# Nanobody variants against the phosphocarrier protein HPr

The target is the phosphocarrier protein HPr from Bacillaceae.

Target sequence: MVENLFTILEDGGLHARPSTTLVNAVSSFKSEVMLEYKEKQVNLKSIMGIMALGVPKGAQIKVIAKGEDEEQVLQSVSKVMQVQSIGA

Starting nanobody, numbered sequentially along the chain: QVQLQESGGGLVQAGGSLRLSCAASGYPVSELTMAWYRQAPGKEREFVAAITISGKTSYADSVKGRFTISRDNAKNTVYLQMNSLKPEDTAVYYCAAHGFEGSDYNPYWGQGTQVTVSS

Modelled complex:
């Protein structure tokens, strides 16, 4: 199990567009992937779960991956976050 | 690998200005998301401003319009221009470098520089 923290940089927080981008970055991996905000965890492969958290700009979130490709999940998320200016 | 040194903090009257500098070594600032965070006594560290690899900027709502982040790639340095300072801006300001390659996803942090805004 691996995890990393991110600060959300996107204006409007994790609204539909950045949330869709994150889901796409992880949906092909075999690992279980969770997003945690303020002690609530949701499945990062589910856009509805992410949207329901209401993550604002400047917030700190945790991405947690568990499975055989867990390291590759964090690499994909980290790359997408920074390249798309969603978070860091 | 990346080393960061903040400077430019100090005591300033409300309404005044300061420019913070974050000098980096070991990696180009142009290839990292660079950010400023601040921490007031008894509070959690909070996001202030960031400049991404593409040059897009992002600001906390509490500082938008007053603070400007910029970078000088030739000097490998990031700046935070702070105008119209308020007592609420009093904090230790930290520069951070956010990597996204390899197995170390934790940010690199500077040591911090104190900003004190008196009323």
């Amino acid at each position: 199990m691996v995890e990393n923290l991110f600060t959300i940089l996107e204006d409007g927080g994790l609204h539909a567009r950045p949330s869709t981008t994150l889901v796409n970055a992880v949906s092909s991996f075999k690992s279980e992937v969770m997003l945690e905000y303020k002690e609530k965890q949701v499945n990062l492969k589910s856009i509805m779960g992410i949207m329901a958290l209401g993550v604002p700009k400047g917030a700190q979130i945790k991405v947690i991956a568990k499975g055989e490709d867990e390291e590759q999940v964090l690499q994909s998320v980290s790359k997408v976050m920074q390249v798309q200016s969603i978070g860091a | 690998q990346v080393q960061l040194q903040e400077s430019g903090g100090g005591l300033v009257q409300a309404g005044g200005s300061l420019r913070l500098s974050c000098a980096a070594s070991g990696y180009p600032v142009s290839e990292l998301t660079m950010a400023w965070y601040r921490q007031a006594p008894g509070k959690e560290r909070e996001f202030v401003a960031a400049i991404t690899i593409s040059g897009k900027t992002s600001y906390a709502d509490s500082v938008k319009g007053r603070f400007t982040i910029s970078r000088d790639n030739a000097k490998n340095t990031v700046y935070l221009q702070m105008n119209s300072l308020k007592p609420e801006d009093t904090a230790v300001y930290y520069c951070a470098a956010h990597g996204f390659e390899g197995s170390d996803y934790n940010p690199y942090w500077g040591q911090g520089t104190q900003v004190t805004v008196s009323s």

Every structure and every effect on binding here is a computational prediction, not a measurement.

## S58N

Q: The binder's S58, in CDR2, lies against target L9 and hydrogen-bonds to its backbone. How should S58N rank against the template, the best design so far, which here is the starting nanobody?

A: Far below it in predicted binding, so the template stays. The variant cannot be placed reliably on HPr. Asparagine may be too long for a spot where serine's short hydroxyl reaches the target backbone.

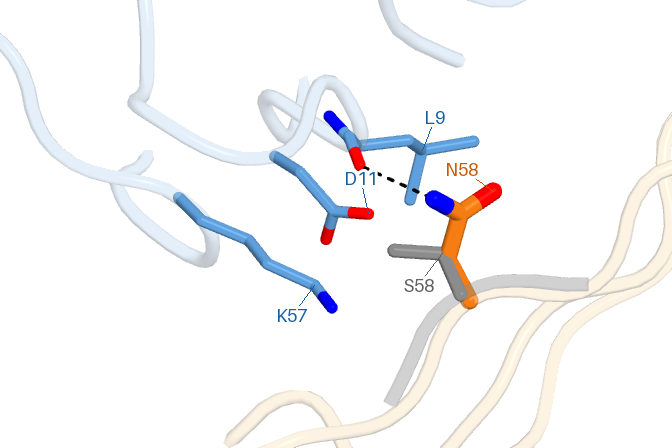
S58N near target L9, D11 and K57, with the old side chain gray, the new one orange and target residues blue. In every panel, a dashed line is a polar contact in that particular model; the text follows the consensus of the predictions, so the two can differ.

## Y105F and N106Y

Q: In the binder's CDR3, Y105 rests on target N4, L74, Q75 and S78, while N106 grazes target N4. Does Y105F with N106Y weaken binding?

A: Yes, predicted binding weakens greatly, and the pair is dropped. No dependable complex emerges. Either the missing hydroxyl at 105 or the added bulk at 106 could be responsible.

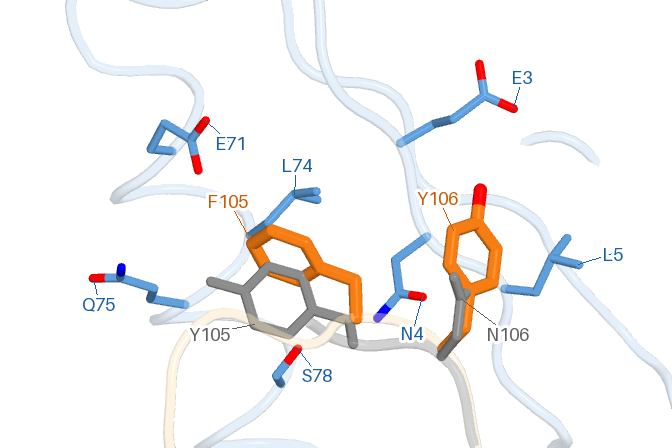
Y105F and N106Y near target N4, L74, Q75 and S78.

## H98Q

Q: The binder's H98, in CDR3, presses against target A88 and hydrogen-bonds to its backbone. Does H98Q make the nanobody stickier?

A: No, it is predicted to be much less sticky, so H98 stays. The binding arrangement becomes uncertain. Glutamine can also form hydrogen bonds, which suggests that histidine's flat ring matters here as well.

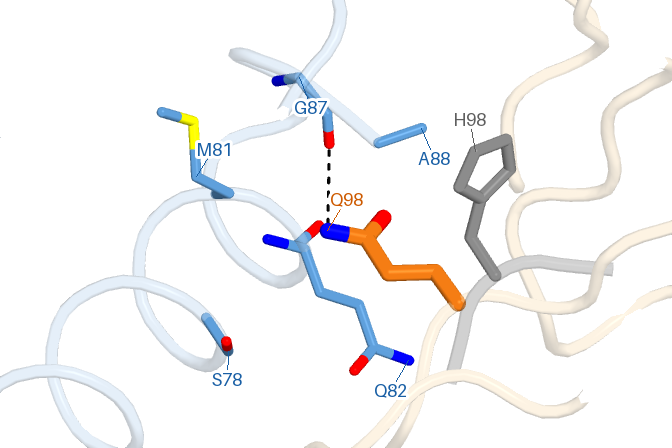
H98Q near target Q82, G87 and A88.

## Y105T

Q: The ring of the binder's Y105 spans target N4, on a strand, and L74, Q75 and S78. Is Y105T worth pursuing for binding?

A: No, it is predicted to bind worse and is set aside. Threonine hydrogen-bonds to target N4 but loses the ring's packing. A small polar side chain apparently cannot replace that broad surface.

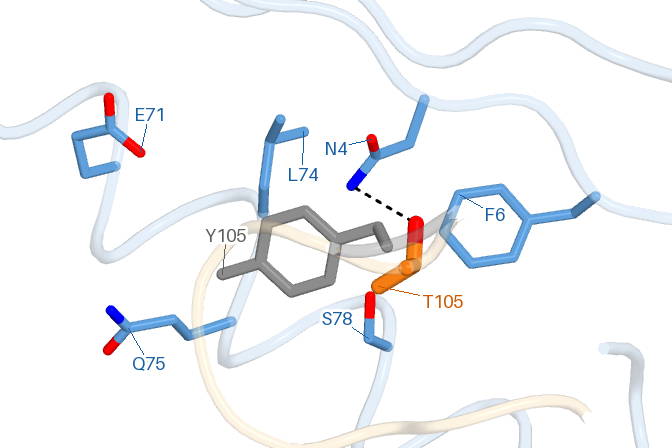
Y105T near target N4, L74, Q75 and S78.

## T57L

Q: The binder's T57, in CDR2, makes no lasting contact with HPr. How does binding shift, if at all, with T57L?

A: Predicted binding shifts upward, and T57L joins the template. Leucine has no regular target contact either, but binder S54 gains a hydrogen bond to target S85, and binder K56 now leans on that same serine. The benefit may be indirect, through the way CDR2 sits.

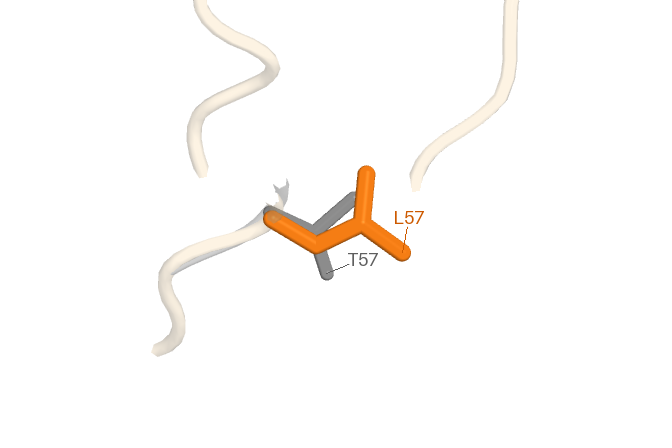
T57L, with no target residue close enough to be drawn.

## G102P

Q: The binder's G102, in CDR3, only brushes target Q75. Assume G102P is introduced. Is binding predicted to drop?

A: Yes, it is predicted to drop, so glycine stays. Proline settles against target L74 and Q75, but binder Y105 loses its packing on target L74, Q75 and S78. Proline's restricted backbone may reshape the loop at the tyrosine's expense.

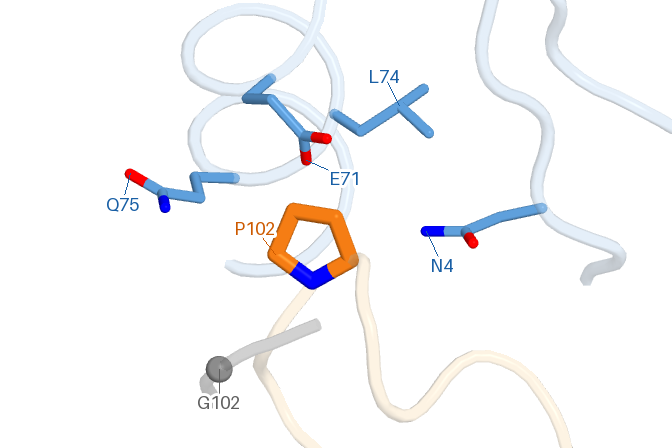
G102P near target N4, L74 and Q75, with the old binder laid onto the new pose.

## T52N and H98T

Q: The binder's T52, in CDR2, touches and hydrogen-bonds to target S85. Binder H98 holds target A88 and, in this template, bonds through its own backbone to target Q82. Where should T52N with H98T rank?

A: Far below the template in predicted binding, and neither is kept. The model finds no convincing placement. Losing the histidine ring may hurt, as with H98Q, but the effect of T52N cannot be separated out.

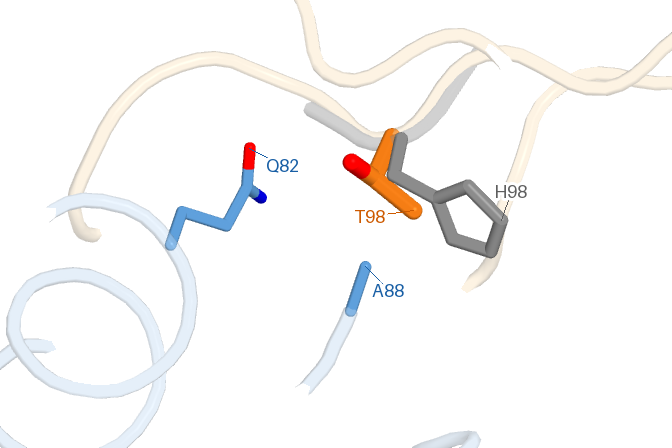
H98T near target Q82 and A88, with the variant laid onto the earlier design's pose.

## T33V and S54G

Q: The binder's T33, in CDR1, hydrogen-bonds to target Q82 and rests on target A88. Binder S54, in CDR2, bonds to target S85. Does T33V with S54G weaken binding?

A: Yes, the predicted loss is large, and the template stands. No trustworthy bound structure results. Each substitution removes a hydroxyl, so lost hydrogen bonding is plausible, though neither can be singled out.

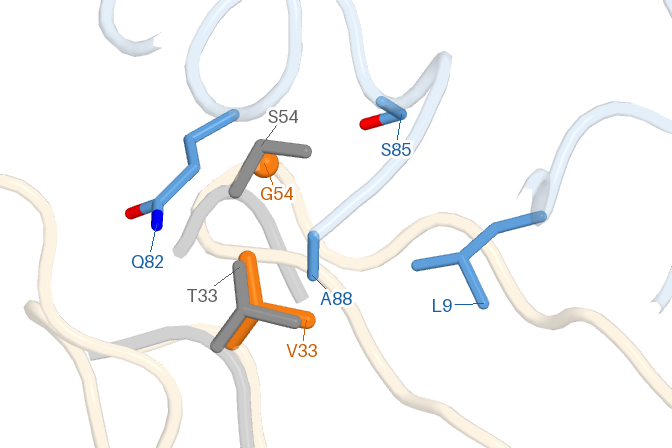
T33V and S54G near target L9, Q82, S85 and A88.

## F100L

Q: The binder's F100, in CDR3, lies across S78, K79 and Q82 of a target helix. Does F100L make the nanobody stickier?

A: No, it is modelled as less sticky, so F100 remains. Leucine keeps no consistent contact with HPr. Hydrophobicity alone seems insufficient, and the ring's reach and flat face probably suit this helix better.

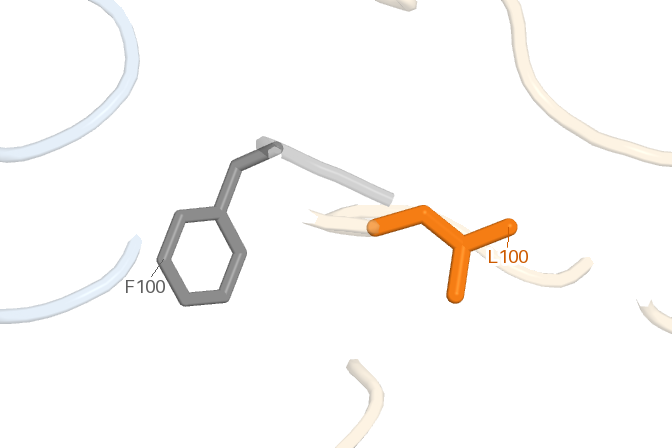
F100L, with the old binder laid onto the new pose and no target residue close enough to be drawn.

## T33N and Y59A

Q: Binder T33 contacts target Q82 and A88, while Y59, in CDR2, hydrogen-bonds through its backbone to target K57. Is T33N with Y59A worth pursuing?

A: No, it is expected to bind far worse and is discarded. Its position on HPr is unresolved. Asparagine may fit poorly at 33, or alanine may remove support for CDR2, even though a backbone bond needs no particular side chain.

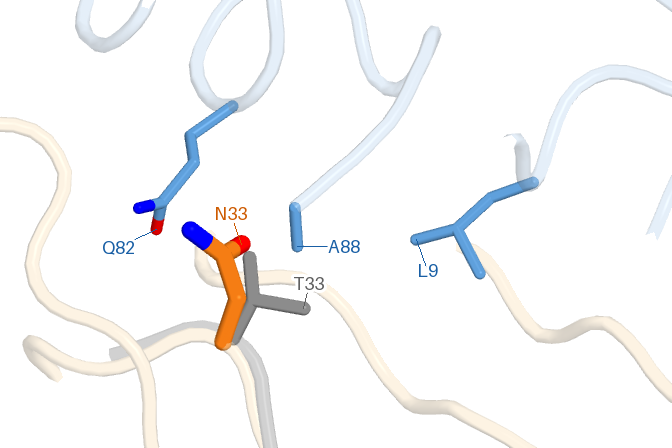
T33N near target L9, Q82 and A88, with the variant laid onto the earlier design's pose.

## F100D and Y105L

Q: Binder F100 covers target S78, K79 and Q82, and binder Y105 covers target N4, L74, Q75 and S78. How does binding shift with F100D and Y105L?

A: It shifts sharply downward in the prediction, so both rings stay. Aspartate only skims target Q82, and leucine retains just target N4 and L74. Binder T33 and H98 also lose their hydrogen bonds to target Q82. Removing both rings probably loosens the hold along the helix.

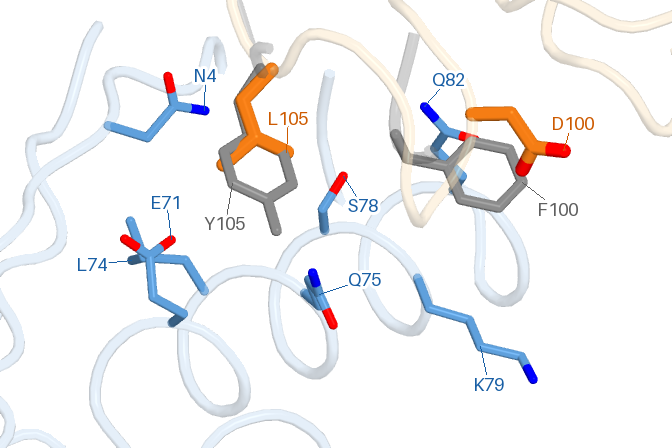
Y105L and F100D near target N4, L74, S78, K79 and Q82.

## T33P and Y105F

Q: Binder T33 bonds to target Q82 and touches target A88, while binder Y105 sits on the target patch from N4 to S78 across strand and helix. If T33P and Y105F are introduced, is binding predicted to drop?

A: Yes, it is predicted to drop steeply, and the pair is rejected. No reliable docking is found. Both hydroxyls disappear, and proline may distort CDR1. Y105F again comes with a partner, so its own effect is unknown.

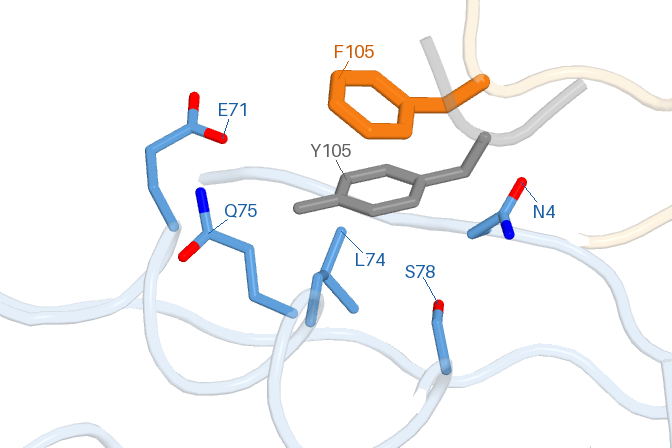
Y105F near target N4, L74, Q75 and S78, with the variant laid onto the earlier design's pose.

## S58W and G99T

Q: Binder S58 touches target L9 and bonds to its backbone. In CDR3, the backbone of G99 bonds to target Q82. How should S58W with G99T rank?

A: Far below the template in computed binding, so neither carries forward. The complex is too uncertain to interpret. Tryptophan may crowd target L9, in line with S58N, while threonine could restrict a bend that glycine allows.

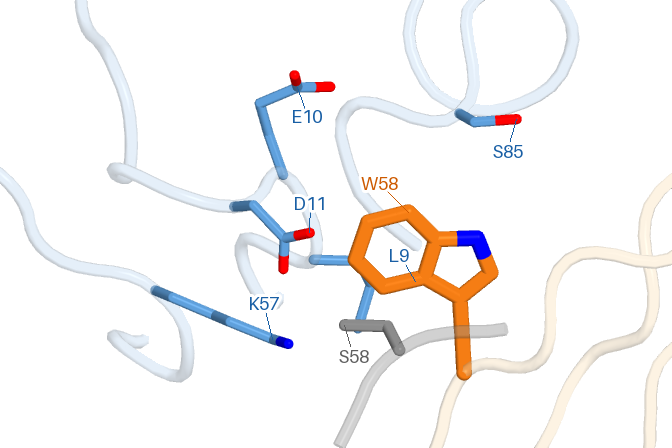
S58W near target L9, E10, D11 and K57.

## E31M and P107T

Q: Neither the binder's E31, in CDR1, nor its P107, in CDR3, touches HPr consistently. Does E31M with P107T weaken binding?

A: No, predicted binding strengthens greatly, and both enter the template alongside T57L. Methionine only grazes target Q82, and threonine makes no lasting contact. Binder Y105 gains packing on target F6 and A88. Meanwhile, hydrogen bonds are lost from binder T33 and the H98 backbone to target Q82, and from binder S54 to target S85.

The new residues' own contacts do not explain the gain. Removing proline may let CDR3 settle differently, or removing the charge at 31 may help, but neither substitution is tested alone.

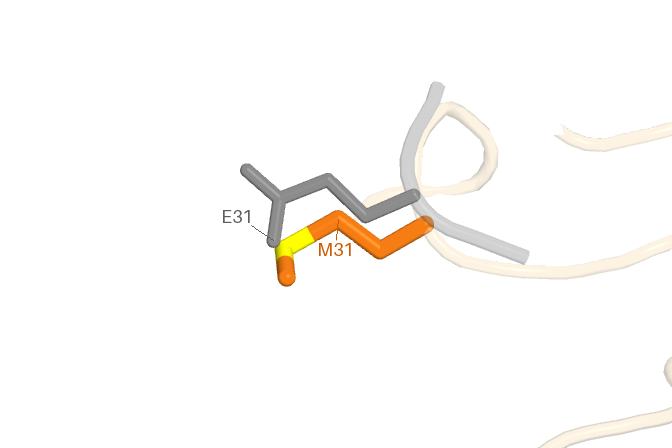
E31M, with no target residue close enough to be drawn.

## Y59E

Q: The binder's Y59 uses its backbone to hydrogen-bond to target K57. Does Y59E make the nanobody stickier?

A: No, it is predicted to be about equally sticky, and the template keeps tyrosine. Glutamate preserves the same bond, probably because the side chain takes no part in it. The added negative charge forms no salt bridge with the target lysine.

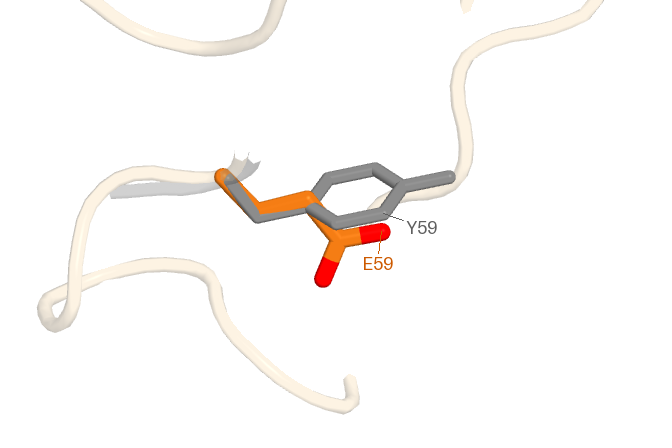
Y59E, with no target residue close enough to be drawn.

## G99M and F100N

Q: Binder G99 now just brushes target Q82, while binder F100 lies on target S78, K79 and Q82. Is G99M with F100N worth pursuing?

A: No, it is predicted to bind far worse and is left behind. Methionine finds no steady partner. Asparagine touches target S78 and Q82 and bonds to the S78 backbone, while binder Y105 trades target F6 and A88 for Q75. The new hydrogen bond apparently cannot offset losing the ring, the glycine and the tyrosine's position.

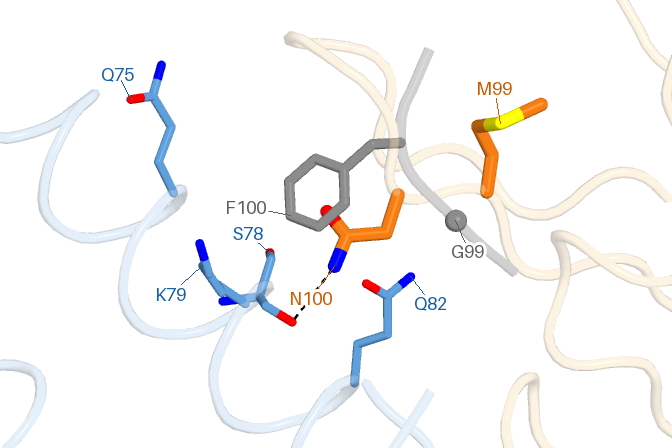
F100N and G99M near target Q75, S78, K79 and Q82.

## T52S and S54T

Q: In CDR2, T52 rests on target S85 and hydrogen-bonds to it, while S54 scarcely reaches it. How does binding shift, if at all, with T52S and S54T?

A: Predicted binding stays about level, and the template is unchanged. Serine at 52 keeps the hydrogen bond, and threonine at 54 lightly touches target V83 and S85. The hydroxyl at 52 seems to matter more than the methyl group.

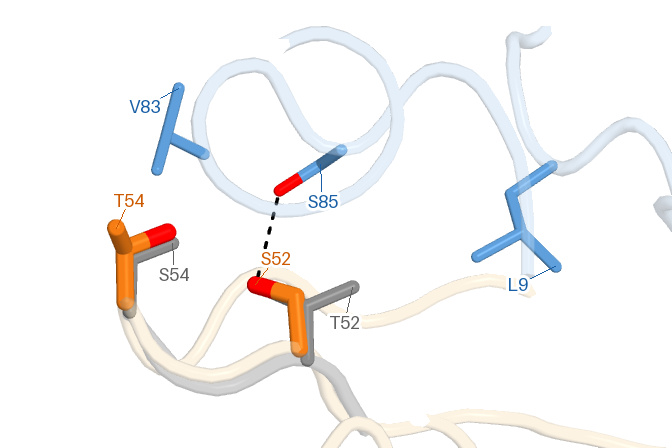
T52S and S54T near target L9, V83 and S85.

## H98W and S103Y

Q: In CDR3, H98 sits against target A88, and S103 skims target Q75. Assume H98W and S103Y are introduced. Is binding predicted to drop?

A: Yes, a large drop is predicted, and neither is adopted. The variant has no well-defined position on HPr. Both side chains grow considerably, so crowding is plausible. With H98Q and the pair containing H98T, this suggests a specific fit for histidine.

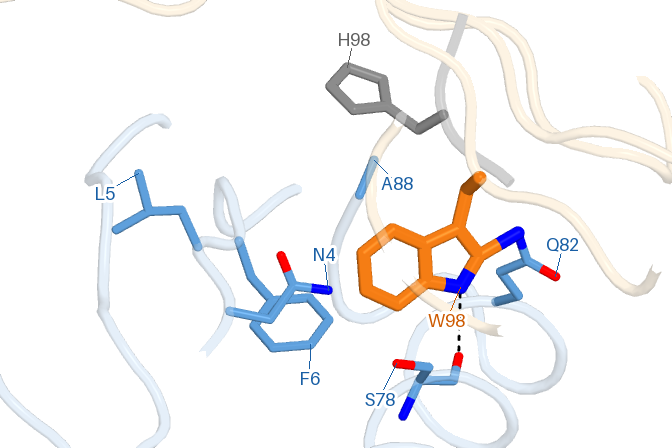
H98W near target F6, S78, Q82 and A88.

## G99H and S103L

Q: Binder G99 and S103 make only glancing contact with target Q82 and Q75, respectively. How should G99H with S103L rank?

A: Far below the template in predicted binding, so the pair is not kept. Leucine rests on target Q75, but histidine makes no persistent contact. These contacts do not explain the loss. CDR3 may need glycine's small size or flexibility at 99.

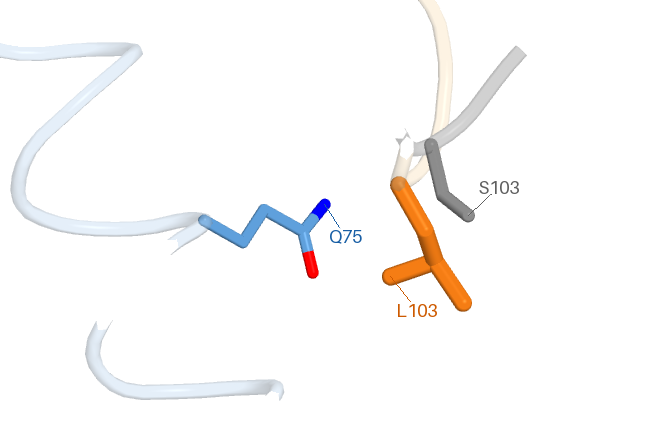
S103L near target Q75.

## What HPr wants from a binder

The best design in the series carries E31M, T57L and P107T. It is predicted to bind far better than the starting nanobody, and its interface is modelled with confidence.

Final sequence: QVQLQESGGGLVQAGGSLRLSCAASGYPVSMLTMAWYRQAPGKEREFVAAITISGKLSYADSVKGRFTISRDNAKNTVYLQMNSLKPEDTAVYYCAAHGFEGSDYNTYWGQGTQVTVSS

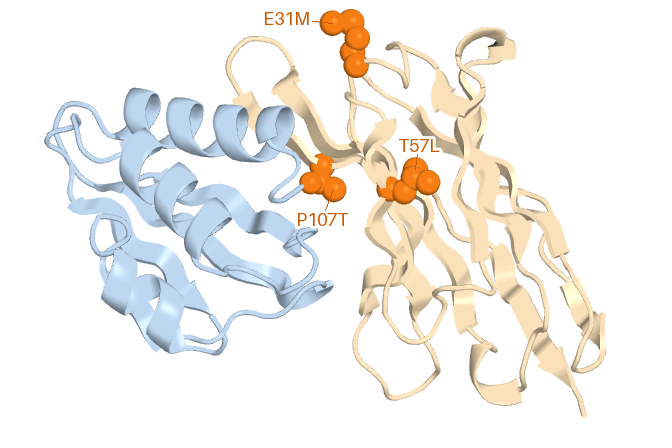
The whole final complex, with the target pale blue, the binder pale orange and side chains that differ from the start as orange spheres.

The predictions favor aromatic rings in CDR3: F100 across target S78, K79 and Q82, Y105 against target F6, S78 and A88, and H98 against target A88. A non-aromatic replacement at any one of these positions lowers predicted binding.

In CDR2, they favor small hydroxyl-bearing residues: serine at 58 for the backbone of target L9, and threonine or serine at 52 for target S85. Position 59 works through its backbone and tolerates glutamate. Leucine is favored at 57, as is the M31 and T107 pair in the other loops, despite little direct contact.

Other binder contacts are present in the model but never varied. Y37 bonds to target T7, F47 covers target T7, L9 and G58, A50 meets target L9, and I53 meets target Q82. Binder K56 and D61 form salt bridges with target E10 and K57, respectively, while binder K64 places a like charge near target K57.

The predictions argue against enlarging binder position 58, putting proline at 102, or trading ring packing for a hydrogen bond. Keeping binder T33 and G99 is also prudent, although the evidence for both comes only from paired substitutions.